# Editing a nanobody against a Brachybacterium NUDIX hydrolase

The target is a NUDIX hydrolase from Brachybacterium: MPLPVRQLSAVLDALPGPVRRKIVWCAVRLSQPRFLVSVCAVLRTADGRVLLFEHRFWEDGRWGVPSGHMLPGETPQAAAARELREESGLRSTDLRVIDVVGGQRHRVEIWLRGSIDIDEAPGQDVLQAREICRAALLPPEQAVRVARPGQARVLRAILAREEDGGSPRPCTPG

The starting nanobody (both chains are numbered sequentially, with no antibody scheme): DVQLQASGGGSVQAGGSLRLSCVASQNNIDFIVVGWYRQVPGSQRERVALIRGETIKYAGSVEGRFTISRDNAKNSIYLQMNNLKPEDSAVYYCRAVATFIYWGQGTQVTVSS

A model of the two together, with the target as the first chain:
């Protein structure tokens, strides 16, 4: 017979803290759904162009923002920087999370923005992914037009917020 | 599609000069950055010189000896290399940035003692 919740709690409370924490953690891992977490980065040059990558194997819109999956222990910023470096050798600065999009099929996308420095890029021979053919630096309107549909929607919304130009006004203490 | 064709490499004794040329296959492309990079086998490609707008940058190891220039009418990028040293031996690649990042095929420079 399964133990009643009250009796199970009492057994757990009797354990040393480290052991109890491990048991609870394992139970959470076994009982909760898992999500694939991706980062997507809206990266701009100093003159405002948006970086896109052409994906060799995509069928619906071959262009997309730099993106990839988060690894255990990474912040979203570290994951975006790593993916950018691995795919292109480019470096980013001022990476900030700006949106989180819940997707279908247990997927979450974390969207960041930042800047890139194209002076130091070694070029396409650093591209590691057999998936990436080219990098393009496009004006924002053109980037939205060529990006794959799912990313284009989010990219359009992000860029529209940047054109609004506003930081929220500080709240006045009442 | 834009292609960059690099030329002007060769063998020269230390102290000599070479001029590299890089020609783009299409005219009237507004390149925002143009530059030269070099690579010794087993190493990563390193920046030698670039032009961004009116700003010109050189690697410290070549400053005062190399001069980068561009001629938009001829759709060309040049690297004048003076007082060459054996450590300048490498494959030199031109690079141009516009909508895409373009690389030339490379031209070998060999400087003998």
């Amino acid at each position: 017979m399964p133990l009643p919740v009250r009796q199970l709690s009492a057994v757990l409370d009797a354990l040393p803290g480290p052991v109890r924490r491990k048991i609870v953690w394992c139970a959470v891992r076994l009982s909760q759904p898992r999500f694939l977490v991706s980062v997507c980065a809206v990266l701009r040059t100093a003159d405002g162009r948006v970086l896109l990558f052409e994906h060799r194997f995509w069928e619906d819109g071959r262009w997309g923002v730099p993106s990839g999956h988060m690894l255990p222990g990474e912040t979203p910023q570290a994951a975006a920087a790593r993916e950018l470096r691995e795919e292109s050798g480019l470096r980013s600065t001022d990476l900030r999370v700006i949106d989180v999009v819940g997707g279908q099929r247990h997927r979450v996308e974390i969207w960041l923005r930042g800047s890139i420095d194209i002076d130091e890029a070694p070029g396409q021979d650093v591209l590691q992914a057999r998936e990436i053919c080219r990098a393009a630096l496009l004006p924002p309107e053109q980037a939205v037009r060529v990006a794959r549909p799912g990313q284009a929607r989010v990219l359009r919304a992000i860029l529209a917020r940047e054109e609004d130009g506003g930081s929220p006004r500080p709240c006045t203490p009442g | 599609d834009v292609q960059l064709q690099a030329s002007g490499g060769g063998s020269v004794q230390a102290g000599g000069s070479l001029r590299l040329s890089c020609v783009a296959s299409q005219n009237n492309i507004d390149f925002i950055v143009v530059g030269w990079y070099r690579q010794v086998p087993g190493s990563q490609r390193e920046r030698v010189a670039l032009i961004r707008g009116e700003t010109i940058k050189y690697a410290g190891s070549v400053e005062g000896r190399f001069t980068i220039s561009r001629d938009n009418a001829k759709n060309s990028i040049y690297l004048q290399m003076n007082n060459l040293k054996p450590e300048d031996s490498a494959v030199y690649y031109c690079r141009a940035v516009a909508t895409f990042i373009y690389w030339g095929q490379g031209t070998q420079v060999t400087v003998s003692s």

All structures here are computer models, and every effect on binding is predicted from them rather than measured.

## Candidate 1

Is changing the binder's Thr99 to Tyr predicted to be harmful or helpful to the complex?

Harmful. Thr99, in CDR3, makes a backbone-to-backbone hydrogen bond with the target's strand residue Leu137 and rests against Leu138. With Tyr, the model finds no reliable binding arrangement. A large ring may be hard to accommodate where two backbones must approach closely.

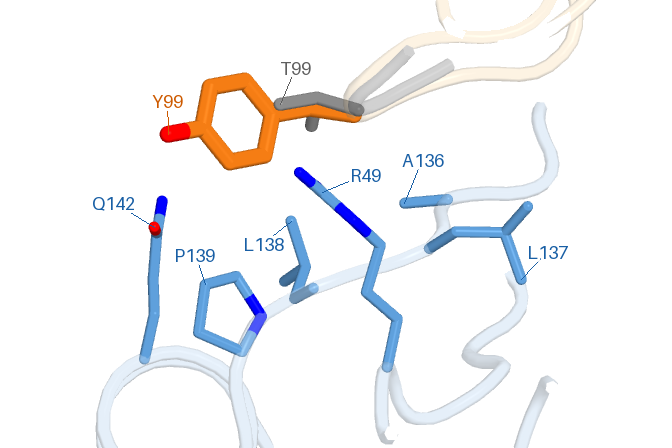
Thr99 to Tyr near target Arg49, Leu137 and Leu138, with the old side chain gray, the new one orange and target residues blue. Throughout, dashed lines are the polar contacts of just the one model drawn; the discussion ignores those that don't recur across predictions.

## Candidate 2

Would you expect Ile32 to Trp to loosen this binder's hold on the target?

Yes, the predicted hold loosens greatly. Ile32, in CDR1, makes a nonpolar contact with Ile118 in a target loop. Trp is also hydrophobic but much bulkier, and the variant cannot be placed with confidence, which suggests that space here is limited.

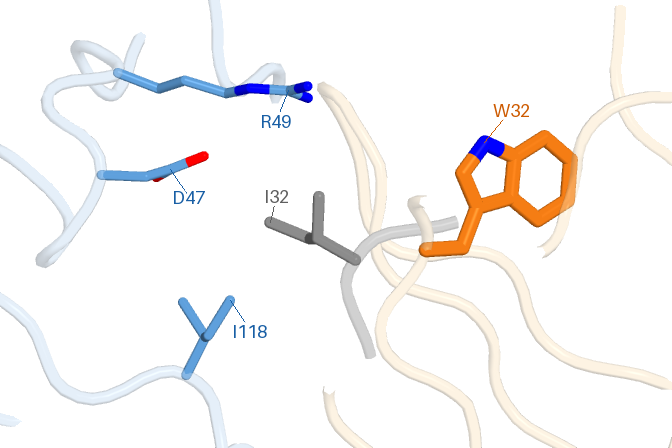
Ile32 to Trp, laid onto the earlier design's pose, near target Asp47, Arg49 and Ile118.

## Candidate 3

Compare the variant carrying Leu50 to Asn, Ala98 to Glu and Thr99 to Phe with the running best: which is predicted to bind more tightly?

The running best, by a wide margin. Its CDR2 residue Leu50 lies against the target's Asp119, the backbone of Ala98 hydrogen bonds to the target's Arg49, and Thr99 pairs with Leu137. The variant's position is uncertain. Phe99 might crowd the strand as Tyr seems to, but the edits cannot be judged separately.

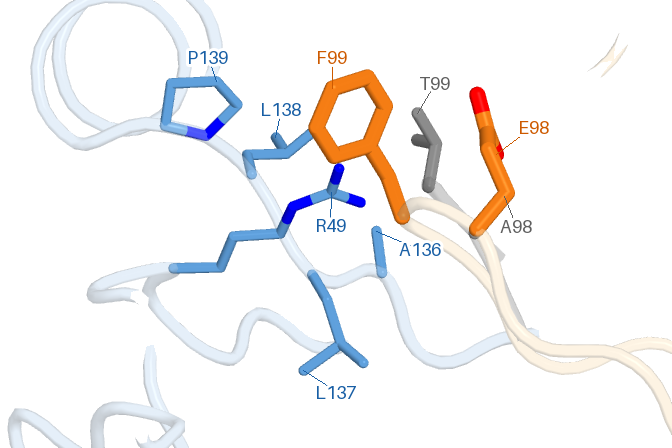
Thr99 to Phe and Ala98 to Glu, laid onto the earlier design's pose, near target Arg49, Leu137 and Leu138.

## Candidate 4

Relative to the running best, is the Phe100 to His variant predicted to be a tighter or a looser binder?

Much looser. Phe100, in CDR3, nestles against the target's Trp63, Arg134 and Ala136. His keeps a ring but is smaller and more polar, and no dependable complex emerges. This patch probably favors a broad hydrophobic face.

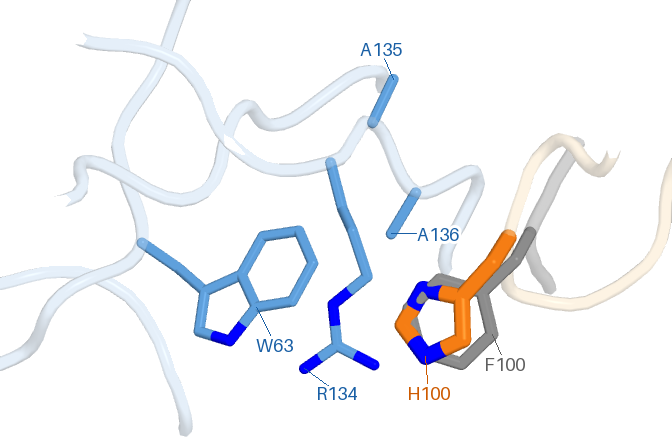
Phe100 to His beside target Trp63, Arg134 and Ala136.

## Candidate 5

In the model, does Ala98 to Val harm or help the complex?

It harms it severely, leaving no trustworthy binding geometry. Ala98 reaches the target's Arg49 through its backbone, which Val also has, so the contact alone does not explain this. Branching next to the backbone may disturb the shape of CDR3.

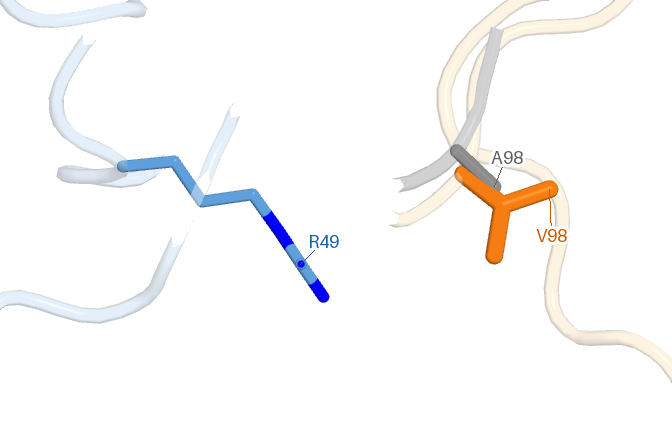
Ala98 to Val beside target Arg49.

## Candidate 6

Would you expect Arg52 to Tyr to weaken the binder's grip?

Yes, the computed grip is far weaker. Arg52, in CDR2, forms a salt bridge with the target's Asp119. Tyr can donate a hydrogen bond but has no positive charge, and the variant does not dock convincingly. Losing the charge pairing is a likely cause.

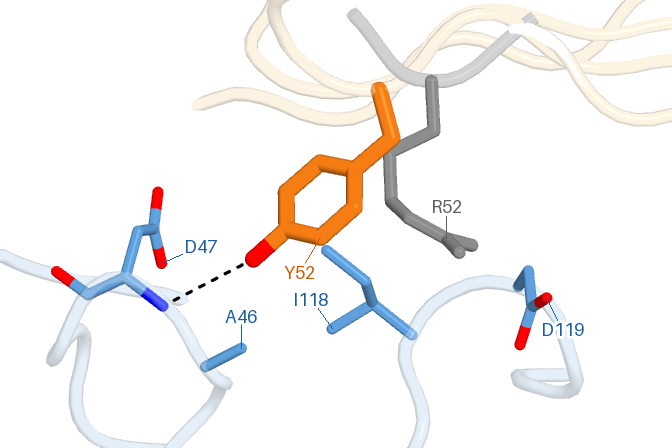
Arg52 to Tyr near target Asp47, Ile118 and Asp119.

## Candidate 7

Which is predicted to bind more tightly, the running best or a variant with Arg52 to Leu, Lys57 to Arg and Arg95 to Tyr?

The running best, by far. Its Arg52 and Lys57, both in CDR2, form salt bridges with the target's Asp119, while Arg95 in CDR3 hydrogen bonds to the backbone of the target's Ile118. The variant cannot be positioned reliably. It keeps the charge at 57 but removes it at 52 and 95, which plausibly suits this acidic loop poorly.

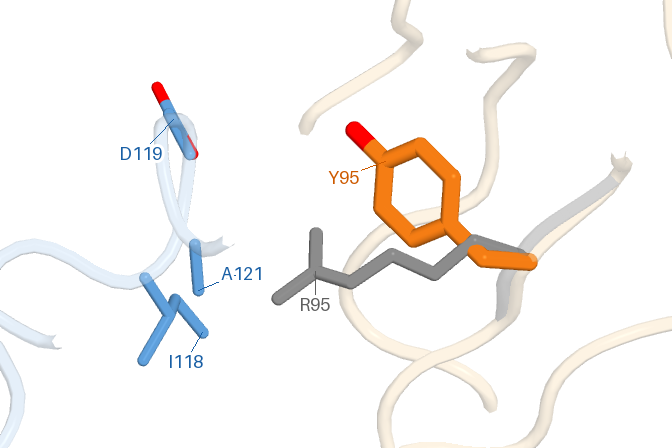
Arg95 to Tyr, laid onto the earlier design's pose, near target Ile118, Asp119 and Ala121.

## Candidate 8

With Arg52 to Lys, Thr99 to Leu and Phe100 to Gln together, is modelled binding tighter or looser than in the running best?

Far looser, with no credible arrangement of the chains. Lys preserves the charge facing the target's Asp119, but Leu enlarges the residue paired with Leu137, and Gln removes the ring beside Trp63. The earlier single edits at 99 and 100 cast suspicion on those positions, without proving either responsible.

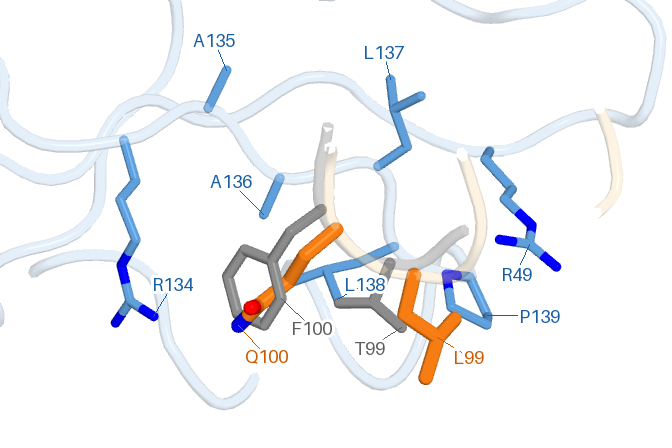
Thr99 to Leu and Phe100 to Gln, laid onto the earlier design's pose, near target Arg134, Ala136, Leu137 and Leu138.

## Candidate 9

Are Ile32 to Lys, Arg95 to Tyr and Ala98 to Ile together predicted to be harmful or helpful?

Very harmful, and the way the variant would sit is unresolved. The original binder residues 32 and 95 both touch the target's Ile118, and 98 bonds to Arg49. The edits put a charge near a nonpolar side chain, remove a strong hydrogen bond donor and introduce Val-like branching. Any of these could contribute.

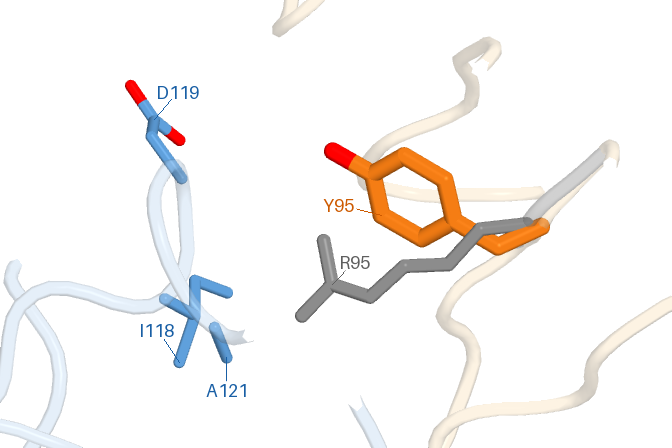
Arg95 to Tyr, laid onto the earlier design's pose, beside target Ile118, Asp119 and Ala121.

## Candidate 10

Would you expect Val33 to Ser, Arg52 to Lys and Glu54 to Gly to loosen the hold on the target?

No, they tighten the predicted hold, and all three are carried into the new running best. In CDR1, Val33 leans on the target's Ile118, whereas Ser33 hydrogen bonds to Asp119. Lys52 keeps the salt bridge to Asp119 and adds one to the target's Asp117. CDR2 position 54 has no consistent contact either way, though removing Glu may ease repulsion from the acidic loop.

Elsewhere on the binder, Arg95 gains a salt bridge to Asp119, Arg47 bonds to that residue's backbone, and Ile101 meets Ile118. The links from Lys57 to Asp119 and from Ala98 to Arg49 disappear. The gain cannot be assigned to any one edit.

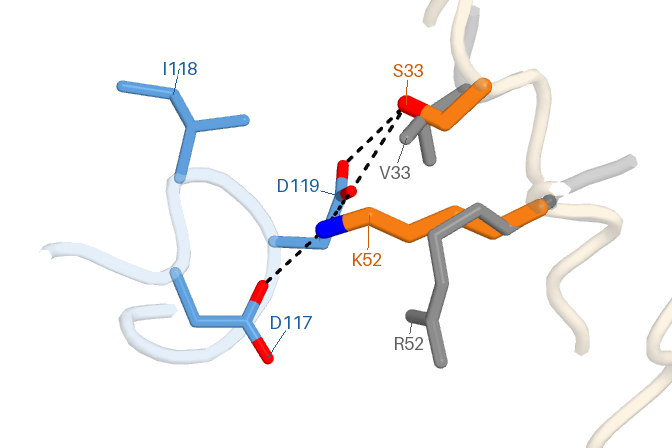
Arg52 to Lys and Val33 to Ser beside target Asp117, Ile118 and Asp119.

## Candidate 11

Compare the Leu50 to Ser variant with the running best: which has the tighter modelled binding?

The running best does. Leu50 sits against the target's Asp119, while the shorter Ser only grazes it. The binder's Lys52 also loses its salt bridge to Asp119, and Arg47 its backbone hydrogen bond there. Leu's bulk may hold the aspartate in place for these partners.

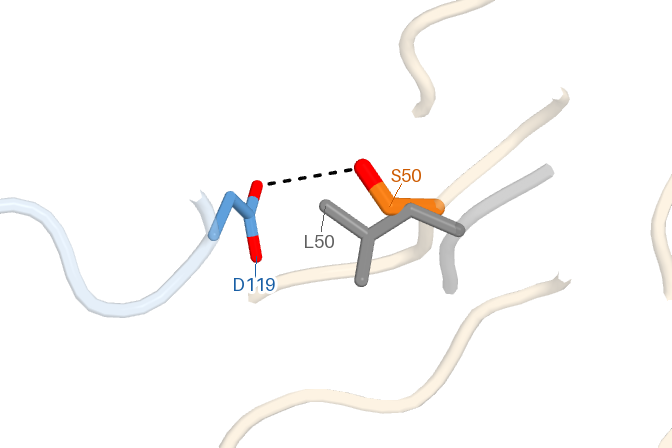
Leu50 to Ser beside target Asp119.

## Candidate 12

Relative to the running best, is the Phe31 to Asn variant expected to bind more tightly or more loosely?

More tightly, so Asn31 joins the running best. Neither residue at this CDR1 position touches the target consistently, so the effect is probably indirect. The binder's Gln44 gains a hydrogen bond to the target's Arg91, and Ala98 recovers its bond to Arg49. Ile101 leaves Ile118 and pairs its backbone with that of the target's Ala135, extending the contact along the strand. Ser33 and Arg47 lose their hydrogen bonds to Asp119.

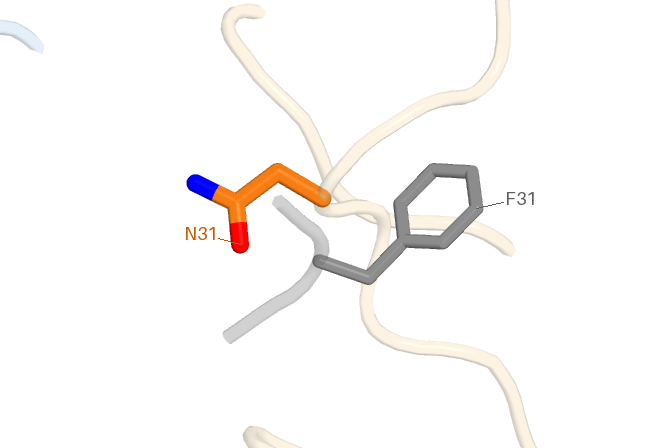
Phe31 to Asn, with no target residue close enough to draw.

## Candidate 13

Is the combination of Leu50 to Arg, Lys52 to Gly and Arg95 to Phe computed to harm or help the complex?

It does great harm, and the model cannot settle on a complex. All three original residues contact the target's Asp119, Lys52 and Arg95 through salt bridges, and Arg95 also bonds to the backbone of Ile118. The new charge at 50 apparently cannot make up for those removed, though the separate effects are unknown.

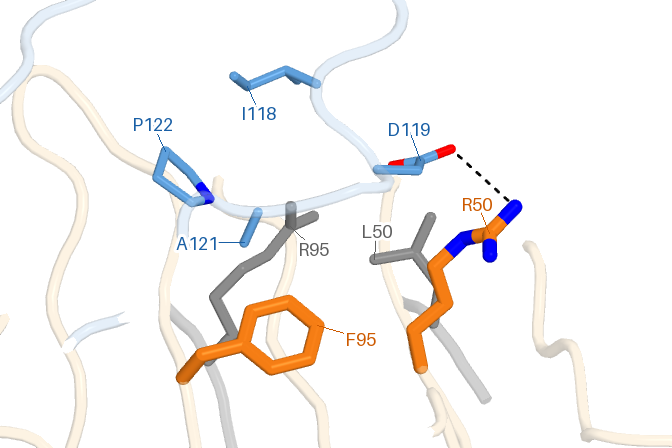
Arg95 to Phe and Leu50 to Arg near target Ile118, Asp119 and Pro122.

## Candidate 14

Would you expect Leu50 to Asn, Lys52 to Tyr and Ala98 to Leu to loosen the binder's hold?

Yes, the modelled hold loosens. Asn50 stays against the target's Asp119 and hydrogen bonds to it, as Ser33 does again. Tyr52 trades the Asp119 salt bridge for a hydrogen bond to the target's Asp47. Leu98 keeps the backbone bond to Arg49, so a larger residue can fit there in this setting. The new neutral bonds may not repay the lost charge pair, but no edit is isolated.

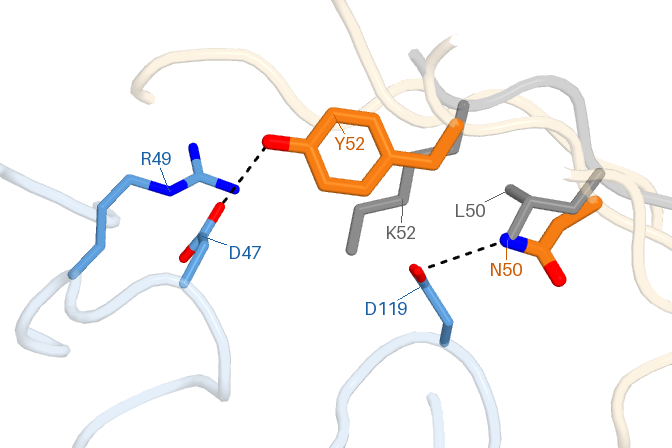
Lys52 to Tyr and Leu50 to Asn near target Asp47, Arg49 and Asp119.

## Candidate 15

Between the Arg95 to Tyr variant and the running best, which is predicted to bind more tightly?

The running best, by a large margin. Arg95 offers both a hydrogen bond to the backbone of the target's Ile118 and a salt bridge to Asp119. Tyr instead bonds to the backbone of Asp119 and lies against Asp119 and Ala121.

The binder's Tyr37 shifts onto Ala121, losing Pro122 and its bond to the Asp119 backbone, while Arg47 loses its salt bridge to the target's Glu120. Ile101 gains contact with the target's Pro122 and Ala135. Added packing appears a poor substitute for the polar network, consistent with the earlier candidates lacking Arg95.

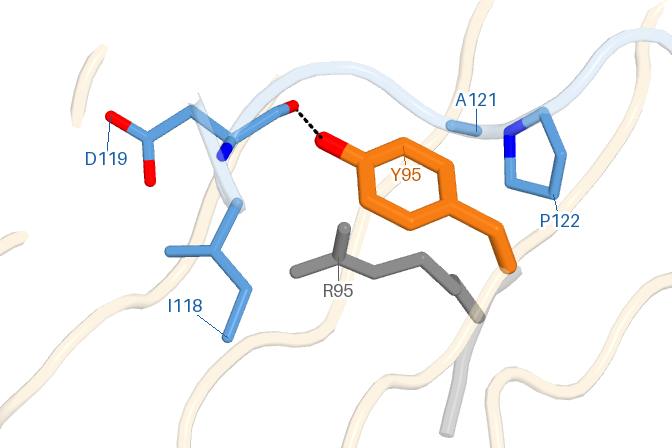
Arg95 to Tyr among target Ile118, Asp119, Ala121 and Pro122.

## Candidate 16

Relative to the running best, is the Ile32 to Ser variant a tighter or a looser binder in the model?

Tighter, and the edit is kept. In the running best, Ile32 no longer has a lasting contact with the target, and Ser makes none either, so contacts do not explain the gain. A small polar residue may suit CDR1 better, which would also fit the poor result with bulky Trp.

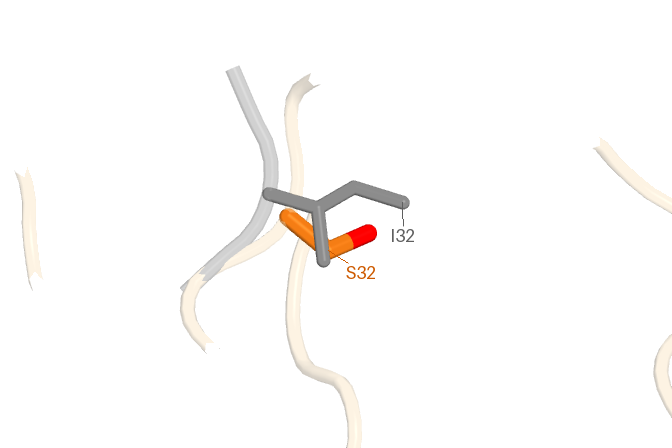
Ile32 to Ser, with no target residue close enough to draw.

## What this target wants from a binder

The best design combines Phe31 to Asn, Ile32 to Ser, Val33 to Ser, Arg52 to Lys and Glu54 to Gly. It is predicted to bind far better than the start, and its interface is modelled with confidence.

Its sequence is: DVQLQASGGGSVQAGGSLRLSCVASQNNIDNSSVGWYRQVPGSQRERVALIKGGTIKYAGSVEGRFTISRDNAKNSIYLQMNNLKPEDSAVYYCRAVATFIYWGQGTQVTVSS

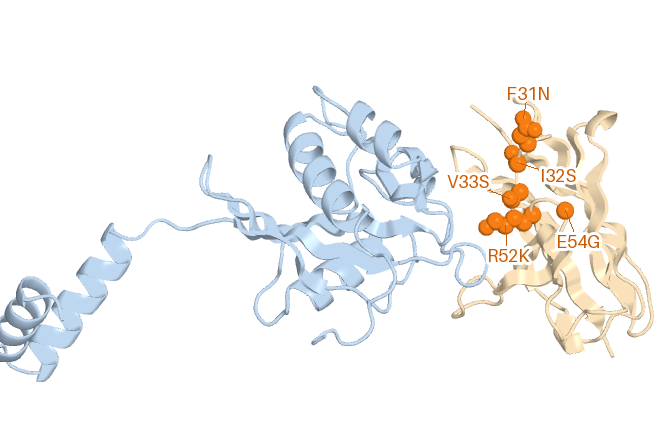
The final complex, with the target pale blue, the binder pale orange and the side chains that differ from the start as orange spheres.

At the target's acidic loop, the predictions favor positive charge and close packing. The binder's Lys52 and Arg95 pair with Asp119, Leu50 rests against it, and Tyr37 bonds to its backbone. Arg47 pairs with Glu120, while Arg95 and Val97 engage Ile118. The framework widens the interface, with Trp103 against the target's Pro122, Gln124 and Asp125, Arg45 against Gln124, and Gln44 bonded to Arg91.

Along the target's strands, the predictions favor backbone hydrogen bonds from CDR3: Ala98 to Arg49, Thr99 to Leu137 and Ile101 to Ala135. Compact side chains fare best at 98 and 99, and the hydrophobic ring of Phe100 suits the target's Trp63, Arg134 and Ala136.

In CDR1, the predictions favor polar Asn31 and Ser32, although neither contacts the target steadily. They argue against large rings at 32 and 99, Val at 98, polar replacements for Phe100, shrinking Leu50 to Ser, and removing the positive charge at 52 or 95.